# Editing a minibinder against a Herminiimonas phage tail protein

The target is a phage tail protein from Herminiimonas, or possibly one domain of it.

Target sequence: MKCIDVFQADYKGFLLFQTVANELALAPGVFNRPYLSYDERPHEAPPGMVNRRNLPINDAWVLVEDHRDDVLYYVVAPATEEKPAVIAQYHLDQLVEVDGVQVSYDGGGPIPYWLTDVAPVPAPAPAPEQLT

Starting binder sequence: MSEEELEEILEDLEYIFEELKLILEEMKAKGSDPEKIAYLEHVIDDLEFILETEFSPEGYESEYKLFKHMMQEFRNQ

In silico complex, binder last:
Amino acid sequence: MKCIDVFQADYKGFLLFQTVANELALAPGVFNRPYLSYDERPHEAPPGMVNRRNLPINDAWVLVEDHRDDVLYYVVAPATEEKPAVIAQYHLDQLVEVDGVQVSYDGGGPIPYWLTDVAPVPAPAPAPEQLT
Amino acid sequence: MSEEELEEILEDLEYIFEELKLILEEMKAKGSDPEKIAYLEHVIDDLEFILETEFSPEGYESEYKLFKHMMQEFRNQ
Repeated sequence: MKCIDVFQADYKGFLLFQTVANELALAPGVFNRPYLSYDERPHEAPPGMVNRRNLPINDAWVLVEDHRDDVLYYVVAPATEEKPAVIAQYHLDQLVEVDGVQVSYDGGGPIPYWLTDVAPVPAPAPAPEQLT
Repeated sequence: MSEEELEEILEDLEYIFEELKLILEEMKAKGSDPEKIAYLEHVIDDLEFILETEFSPEGYESEYKLFKHMMQEFRNQ
């Protein structure tokens, strides 16, 4: 039985792993390629980078920054005179509104300007009491 | 590979096929990402083709490892 090495991507084009395409028993020279697998060898990826298909063209592996395991934060509500800014952890693919536009980030490529990897400073402990 | 091992692999592939179909229905009911749904539909079609196609024992073993991985990926989502 013959096989060829192929490289599996997920549906967003991120490289998953190397696997094989097996030759069909009744069609010599025809290989059963897994869906979204490619025989093009990915680049050597330095730390912090990952191979990704250049979708929608889909003719190459490209190296992109890999932030999928990063803990990221975004502004839910800006600071006011009465309250500090509300900052929350961003979960990949979450839709947020930035400057009137719905945006999201899947963790591949440069971190967008509306996200940060800097953890928010905890709010000061509430004063024992009062308001003016 | 023994005939018993091959039969176990084929049974496991059929189990994975049924599980992926259940996961697909669950994703559709939740209104999951349409691109992810389409991807799972293709994975299921590939597995159906493999279950209908004759491979060597080594061919079935490699397909089993792939689809086991795919099932685990979809279960963890």

All structures and binding outcomes described here are computational predictions, and none has been measured.

## The middle of helix 2 and its neighbor, helix 3

The first candidate carries F49I. In the binder's second helix, F49 rests against the target's L24 and N32. Predicted affinity falls, and the model cannot place the binder with confidence. Isoleucine is still hydrophobic, but its compact, branched shape probably cannot cover the surface that a flat ring does. The starting design remains the current lead.

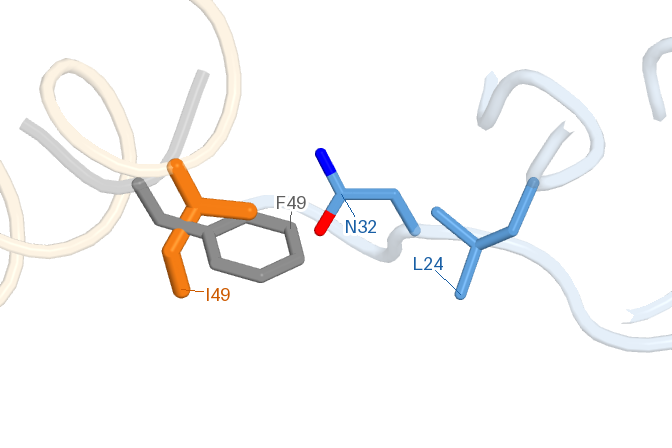
F49I beside target L24 and N32, with the old side chain in gray, the new one in orange and target residues in blue. Each close-up shows one of several predicted models, with close polar atoms joined by dashes; some don't hold up in repeat predictions, and the text doesn't count them.

Next comes H69R in helix 3, where the histidine lies against the target's F17. Predicted affinity rises, and this candidate becomes the current lead. Arginine keeps the F17 contact, as its long chain and flat guanidinium group are well suited to do. Elsewhere, binder Y39 gains hydrogen bonds to target Q8 and the backbone of A9, and packs against D10. The benefit may therefore come partly from a small shift in how the binder sits.

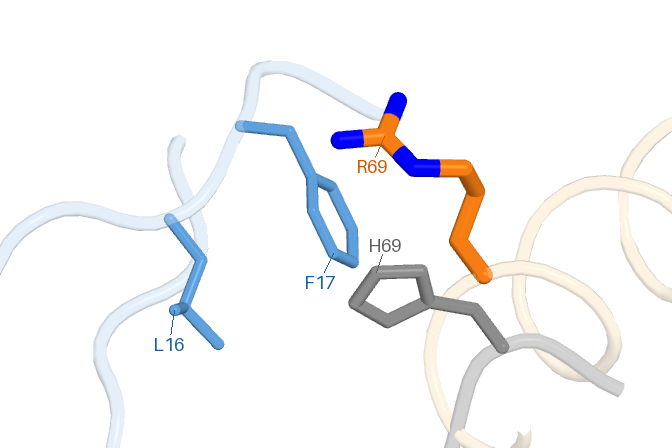
H69R with target L16 and F17.

H42Y changes a helix 2 histidine that packs against the target's Y35. Predicted affinity falls sharply, with no reliable bound arrangement. Both side chains are aromatic, so the trouble may be tyrosine's greater length, or the loss of histidine's ring nitrogens. The lead keeps H42.

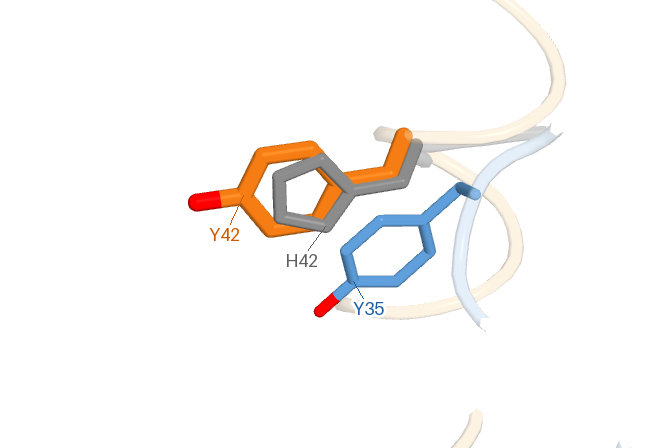
H42Y next to target Y35.

Farther along helix 2, I50M replaces a residue that only grazes the target's N32. Predicted affinity falls and the edit is set aside. Methionine makes no consistent contact with the target. So faint an original contact explains little, and isoleucine may matter more for the binder's own packing.

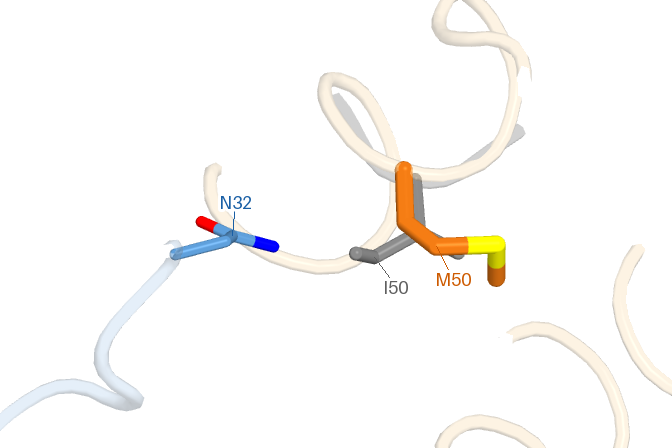
I50M near target N32.

## The connecting loop and the surface around target N22 and L24

S56W+L66N alters two sites. S56, in the loop between helices 2 and 3, touches the target's M1, while L66 in helix 3 packs against target F17, T19 and P34. The result is a steep fall in predicted affinity, and no trustworthy pose emerges. Tryptophan may crowd the loop, or asparagine may cover too little of the patch that leucine occupied. Their effects cannot be separated, and neither is kept.

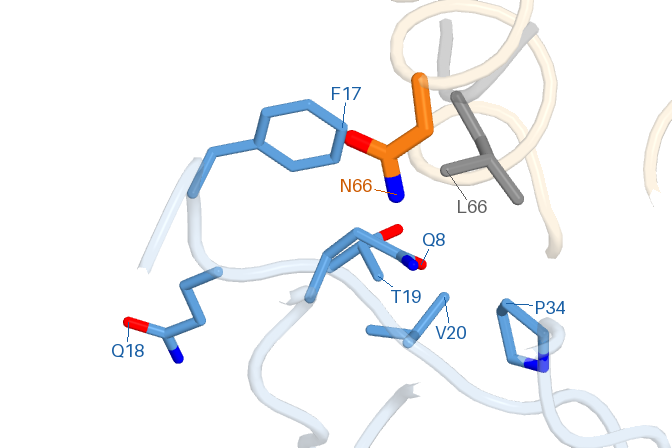
L66N, laid onto the earlier design's pose, among target Q8, F17, Q18, T19, V20 and P34.

F49N puts a small amide in place of the ring that meets target L24 and N32. This candidate falls below the lead in predicted affinity. N49 has no persistent target contact, and binder S56 also loses touch with target M1. Asparagine is probably too short and polar to stand in for the ring, and the effect seems to reach the nearby loop.

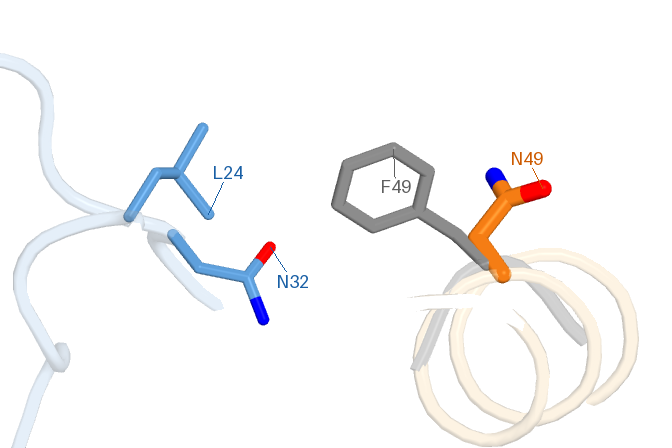
F49N with target L24 and N32.

S62A removes a single hydroxyl from helix 3, one that hydrogen-bonds to the target's N22. Predicted affinity falls a long way, and the binder's placement becomes uncertain. Alanine is similar in size and favors helices, so the missing hydrogen bond is the likeliest cause. S62 stays.

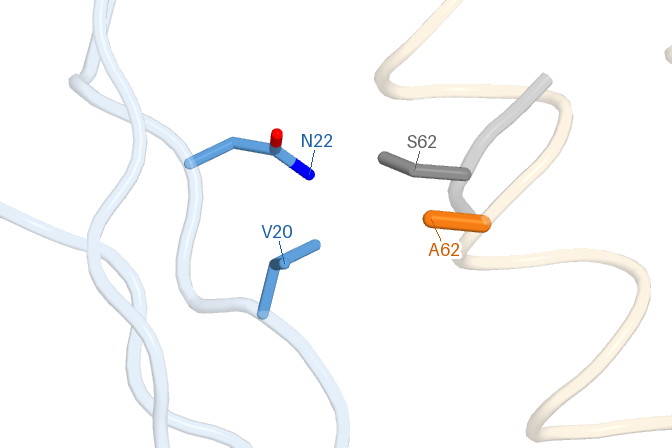
S62A beside target V20 and N22.

## Across the interface, from target Y11 to A25

In E35S+E54R, the helix 2 glutamate E35 starts out packed against target Y11, and the loop residue E54 just brushes target A25. Predicted affinity falls, leaving the lead unchanged. S35 hardly reaches Y11, while R54 stays as marginal as the glutamate it replaces. Shortening residue 35 plausibly costs useful packing, although the pair also removes two negative charges and adds a positive one.

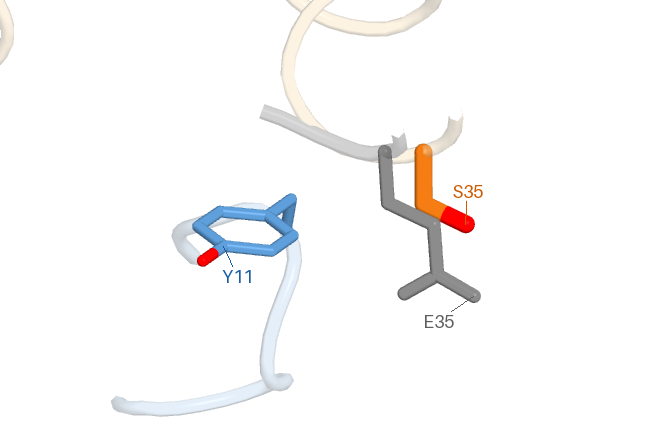
E35S next to target Y11.

R69N+E73S shortens two residues a helical turn apart, which pack against the target's F17 and L16, respectively. The fall in predicted affinity is large, and the model finds no convincing complex. These short polar side chains may leave the hydrophobic pair on the target's strand uncovered, though neither edit can be blamed individually. Both are discarded.

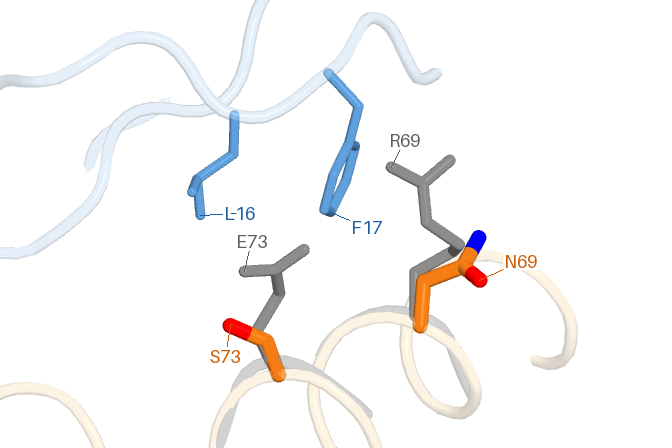
R69N+E73S, laid onto the earlier design's pose, with target L16 and F17.

F49Q offers target L24 and N32 a longer amide in place of the phenylalanine they normally meet. Predicted affinity falls heavily, with no dependable pose, so F49 remains. Glutamine reaches farther than asparagine yet fares worse, suggesting that reach alone cannot replace a broad nonpolar face.

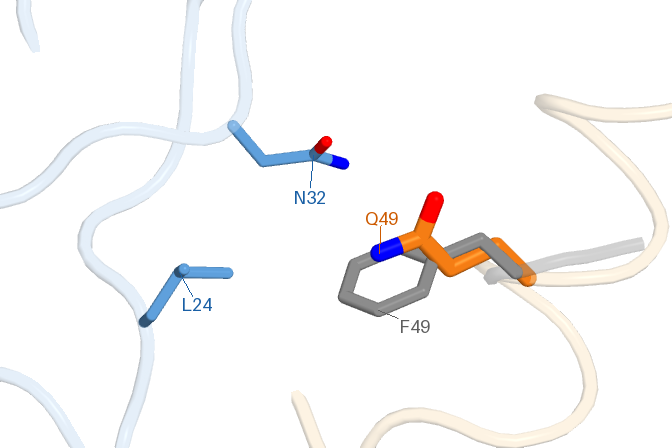
F49Q beside target L24 and N32.

I50M+E54K combines edits at two residues that lightly touch the target, I50 at N32 and E54 at A25. Predicted affinity falls far below that of the lead, and the binding mode is unresolved. I50M alone costs less, so the lysine appears to add to the damage, at least in this combination. The sparse contacts do not reveal why.

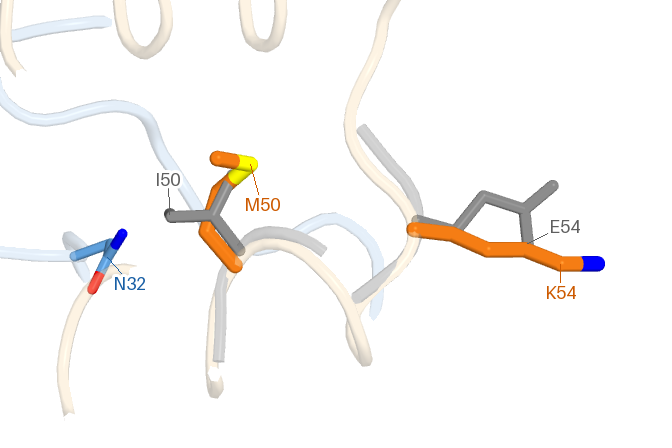
I50M+E54K near target N32.

E54D+R69V shortens both the acidic residue near target A25 and the arginine lying on target F17. Predicted affinity falls, and the pair is not adopted. D54 still skims A25 and V69 still packs against F17. However, binder Y39 loses its hydrogen bond to target Q8, and binder F55 no longer packs against target N22. Retaining contacts at the edited sites thus does not guarantee that the rest of the interface holds.

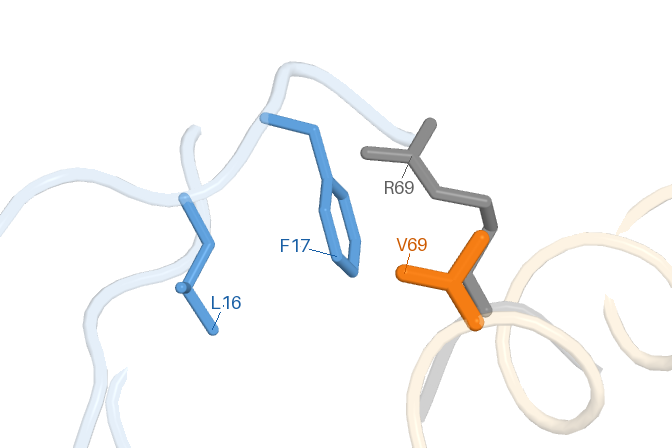
R69V with target L16 and F17.

E35R+R69E reverses the charges of the residues that pack against target Y11 and F17. Although the binder's net charge is unchanged, predicted affinity falls sharply and no pose can be trusted. The placement of the charges may matter, as may side-chain shape, but the paired edits leave the cause open. The lead retains E35 and R69.

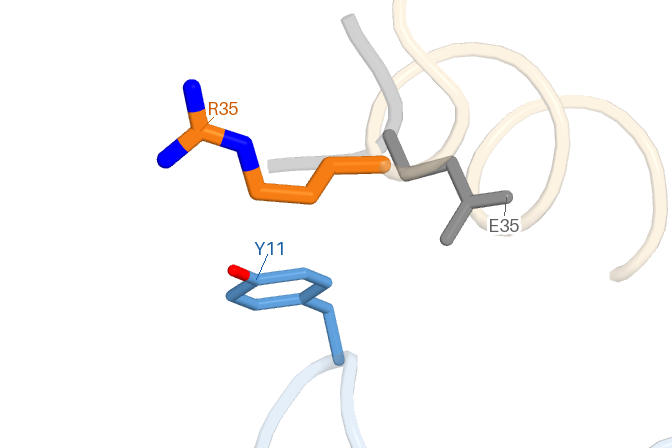
E35R beside target Y11.

E35K+F49Y puts lysine where glutamate meets target Y11 and adds a hydroxyl to the ring on target L24 and N32. A large fall in predicted affinity follows, without a well-defined complex, and neither edit is carried forward. The hydroxyl may not fit, or position 35 may tolerate positive charge poorly. The latter would agree with the previous candidate, but neither candidate isolates it.

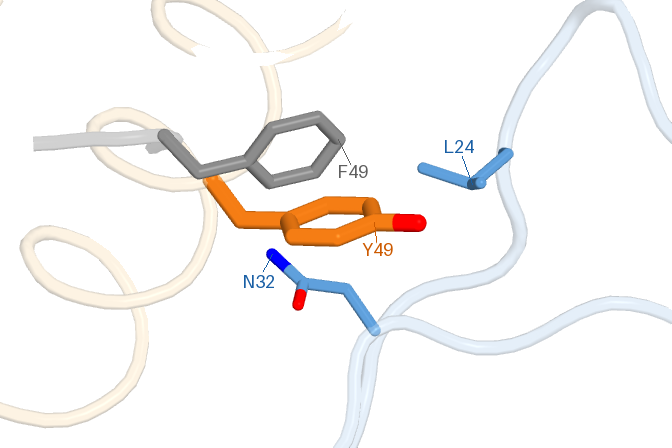
F49Y with target L24 and N32.

F49L tries another aliphatic side chain at the phenylalanine's contact with target L24 and N32. Predicted affinity falls, and leucine holds no stable contact with the target. Taken with isoleucine and the amides, this suggests that the site needs the size and flat shape of phenylalanine as well as its hydrophobicity. F49 stays in the lead.

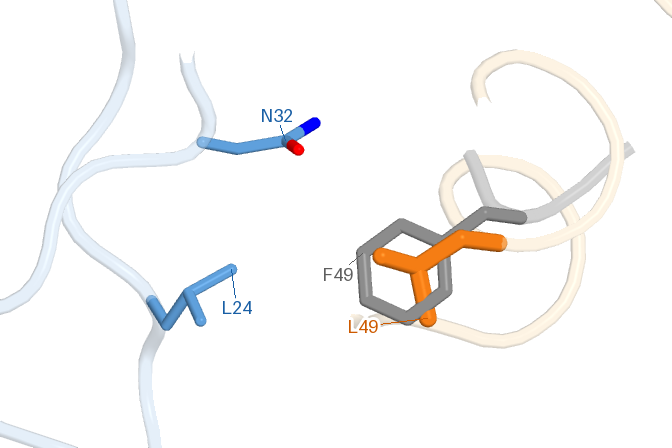
F49L next to target L24 and N32.

## The patch around target D10, Y11 and L16

Y39F+E73W edits both helices. In helix 2, Y39 hydrogen-bonds to target Q8 and the backbone of A9, and packs against D10, Y11, Y35 and L36. In helix 3, E73 touches target L16. Predicted affinity rises substantially, making this candidate the current lead.

F39 gives up the hydrogen bonds but retains the packing, while W73 spreads across target D10, Y11 and L16. Binder R69 also gains a hydrogen bond to the backbone of target Q18, and binder M70 now packs against L16. The broad indole plausibly joins F39 in covering this patch, and replacing glutamate removes a negative charge near D10. The credit belongs to the pair, since neither edit is tested alone.

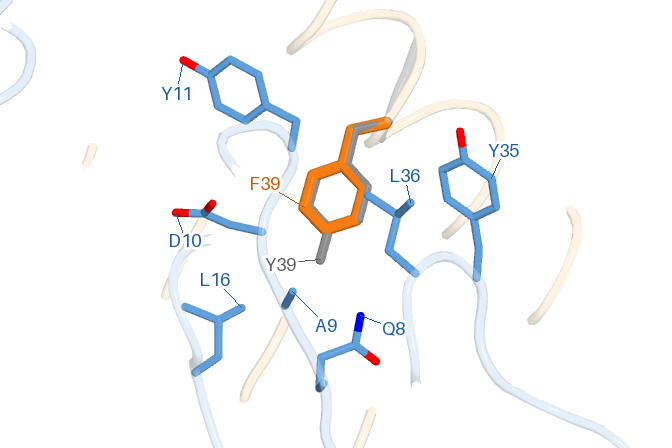
Y39F among target Q8, A9, D10, Y11, L16, Y35 and L36.

K36M replaces a helix 2 lysine that lies against the target's Y11. Predicted affinity is essentially unchanged, so the lead keeps lysine. Methionine packs against the same ring, and binder D33 regains a hydrogen bond to Y11 seen in the starting design. The contact probably depends on a long, flexible chain more than on its charge.

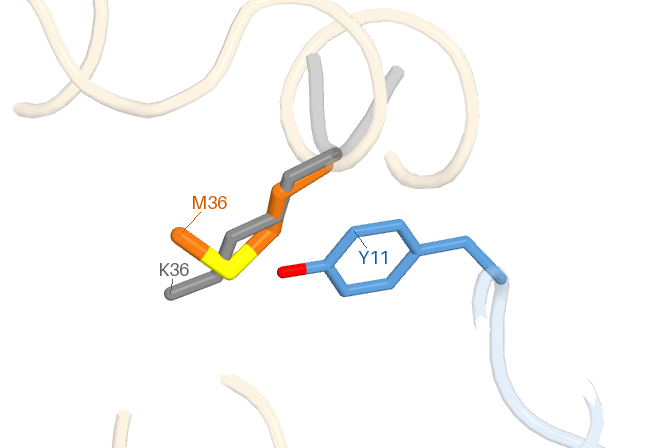
K36M beside target Y11.

W73R exchanges the indole covering target D10, Y11 and L16 for arginine. Predicted affinity falls steeply, and the model no longer settles on a credible pose. Arginine could in principle pair with D10, but that possibility does not appear to compensate for the lost aromatic surface. This supports an important role for W73, which is retained.

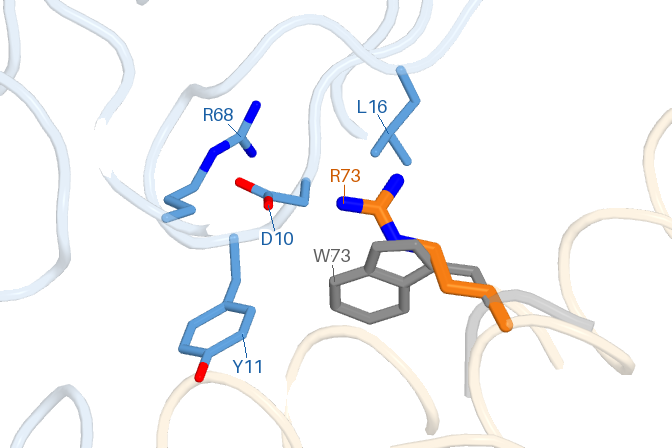
W73R, laid onto the earlier design's pose, with target D10, Y11, L16 and R68.

## Helix 3 along the target's strand

G59A+L66H changes a glycine whose backbone hydrogen-bonds to target N22, together with the leucine on target F17, T19 and P34. Predicted affinity rises, and the candidate becomes the current lead.

A59 preserves the backbone bond and adds packing against N22, and alanine may also steady the helix. H66 keeps leucine's contacts, reaches target Q8 and hydrogen-bonds to T19. Histidine offers both a ring for packing and nitrogens for hydrogen bonding, which may suit this mixed surface better than the smaller asparagine tried earlier. Either edit, or both, could account for the gain.

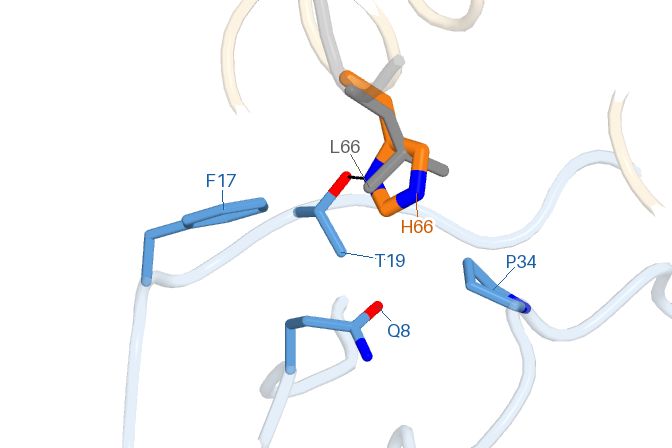
L66H among target Q8, F17, T19 and P34.

## What the target asks of a binder

The best design carries Y39F+G59A+L66H+H69R+E73W. Its predicted affinity is far above that of the starting design, and its interface is modelled with confidence.

Final binder sequence: MSEEELEEILEDLEYIFEELKLILEEMKAKGSDPEKIAFLEHVIDDLEFILETEFSPEAYESEYKHFKRMMQWFRNQ

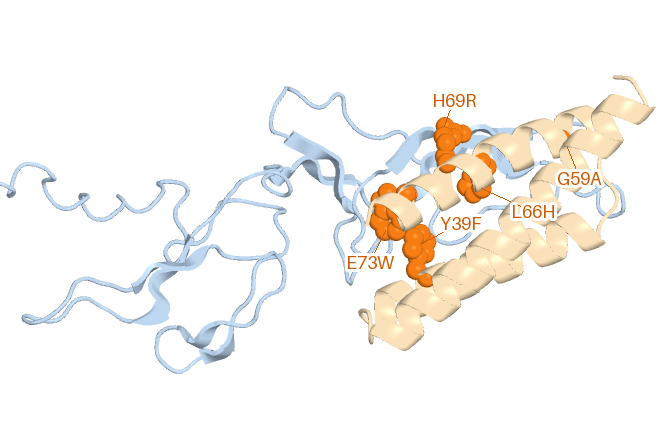
The final complex, with the target in pale blue, the binder in pale orange and side chains that differ from the start as orange spheres.

The predictions favor broad aromatic coverage of the target. Binder F39 and W73 share the surface around target D10 and Y11, with F39 extending to Y35 and L36, and W73 to L16. Binder F49 covers target L24 and N32, where no replacement tried matches it, and H42 is preferred over tyrosine against target Y35. Long side chains at binder positions 35 and 36 also rest on Y11, with lysine and methionine serving about equally at 36.

Polar contacts accompany this packing. The target's N22 appears to need the hydroxyl of binder S62, and is also met by E63 and A59. Along the target's strand, the models favor side chains that both pack and hydrogen-bond: H66 on F17 and T19, and R69 on F17 and the Q18 backbone, with M70 packing alongside. Binder D46 bonds to the backbone of target Y35 throughout the comparison of starting and final designs, though its importance is untested.

The predictions argue against aliphatic or amide side chains at binder position 49, tyrosine at 42, methionine at 50, alanine at 62 and arginine at 73. On the weaker evidence of paired edits, they also discourage positive charge at 35 or 54, a bulky residue at 56, and small side chains at 35, 66, 69 and 73.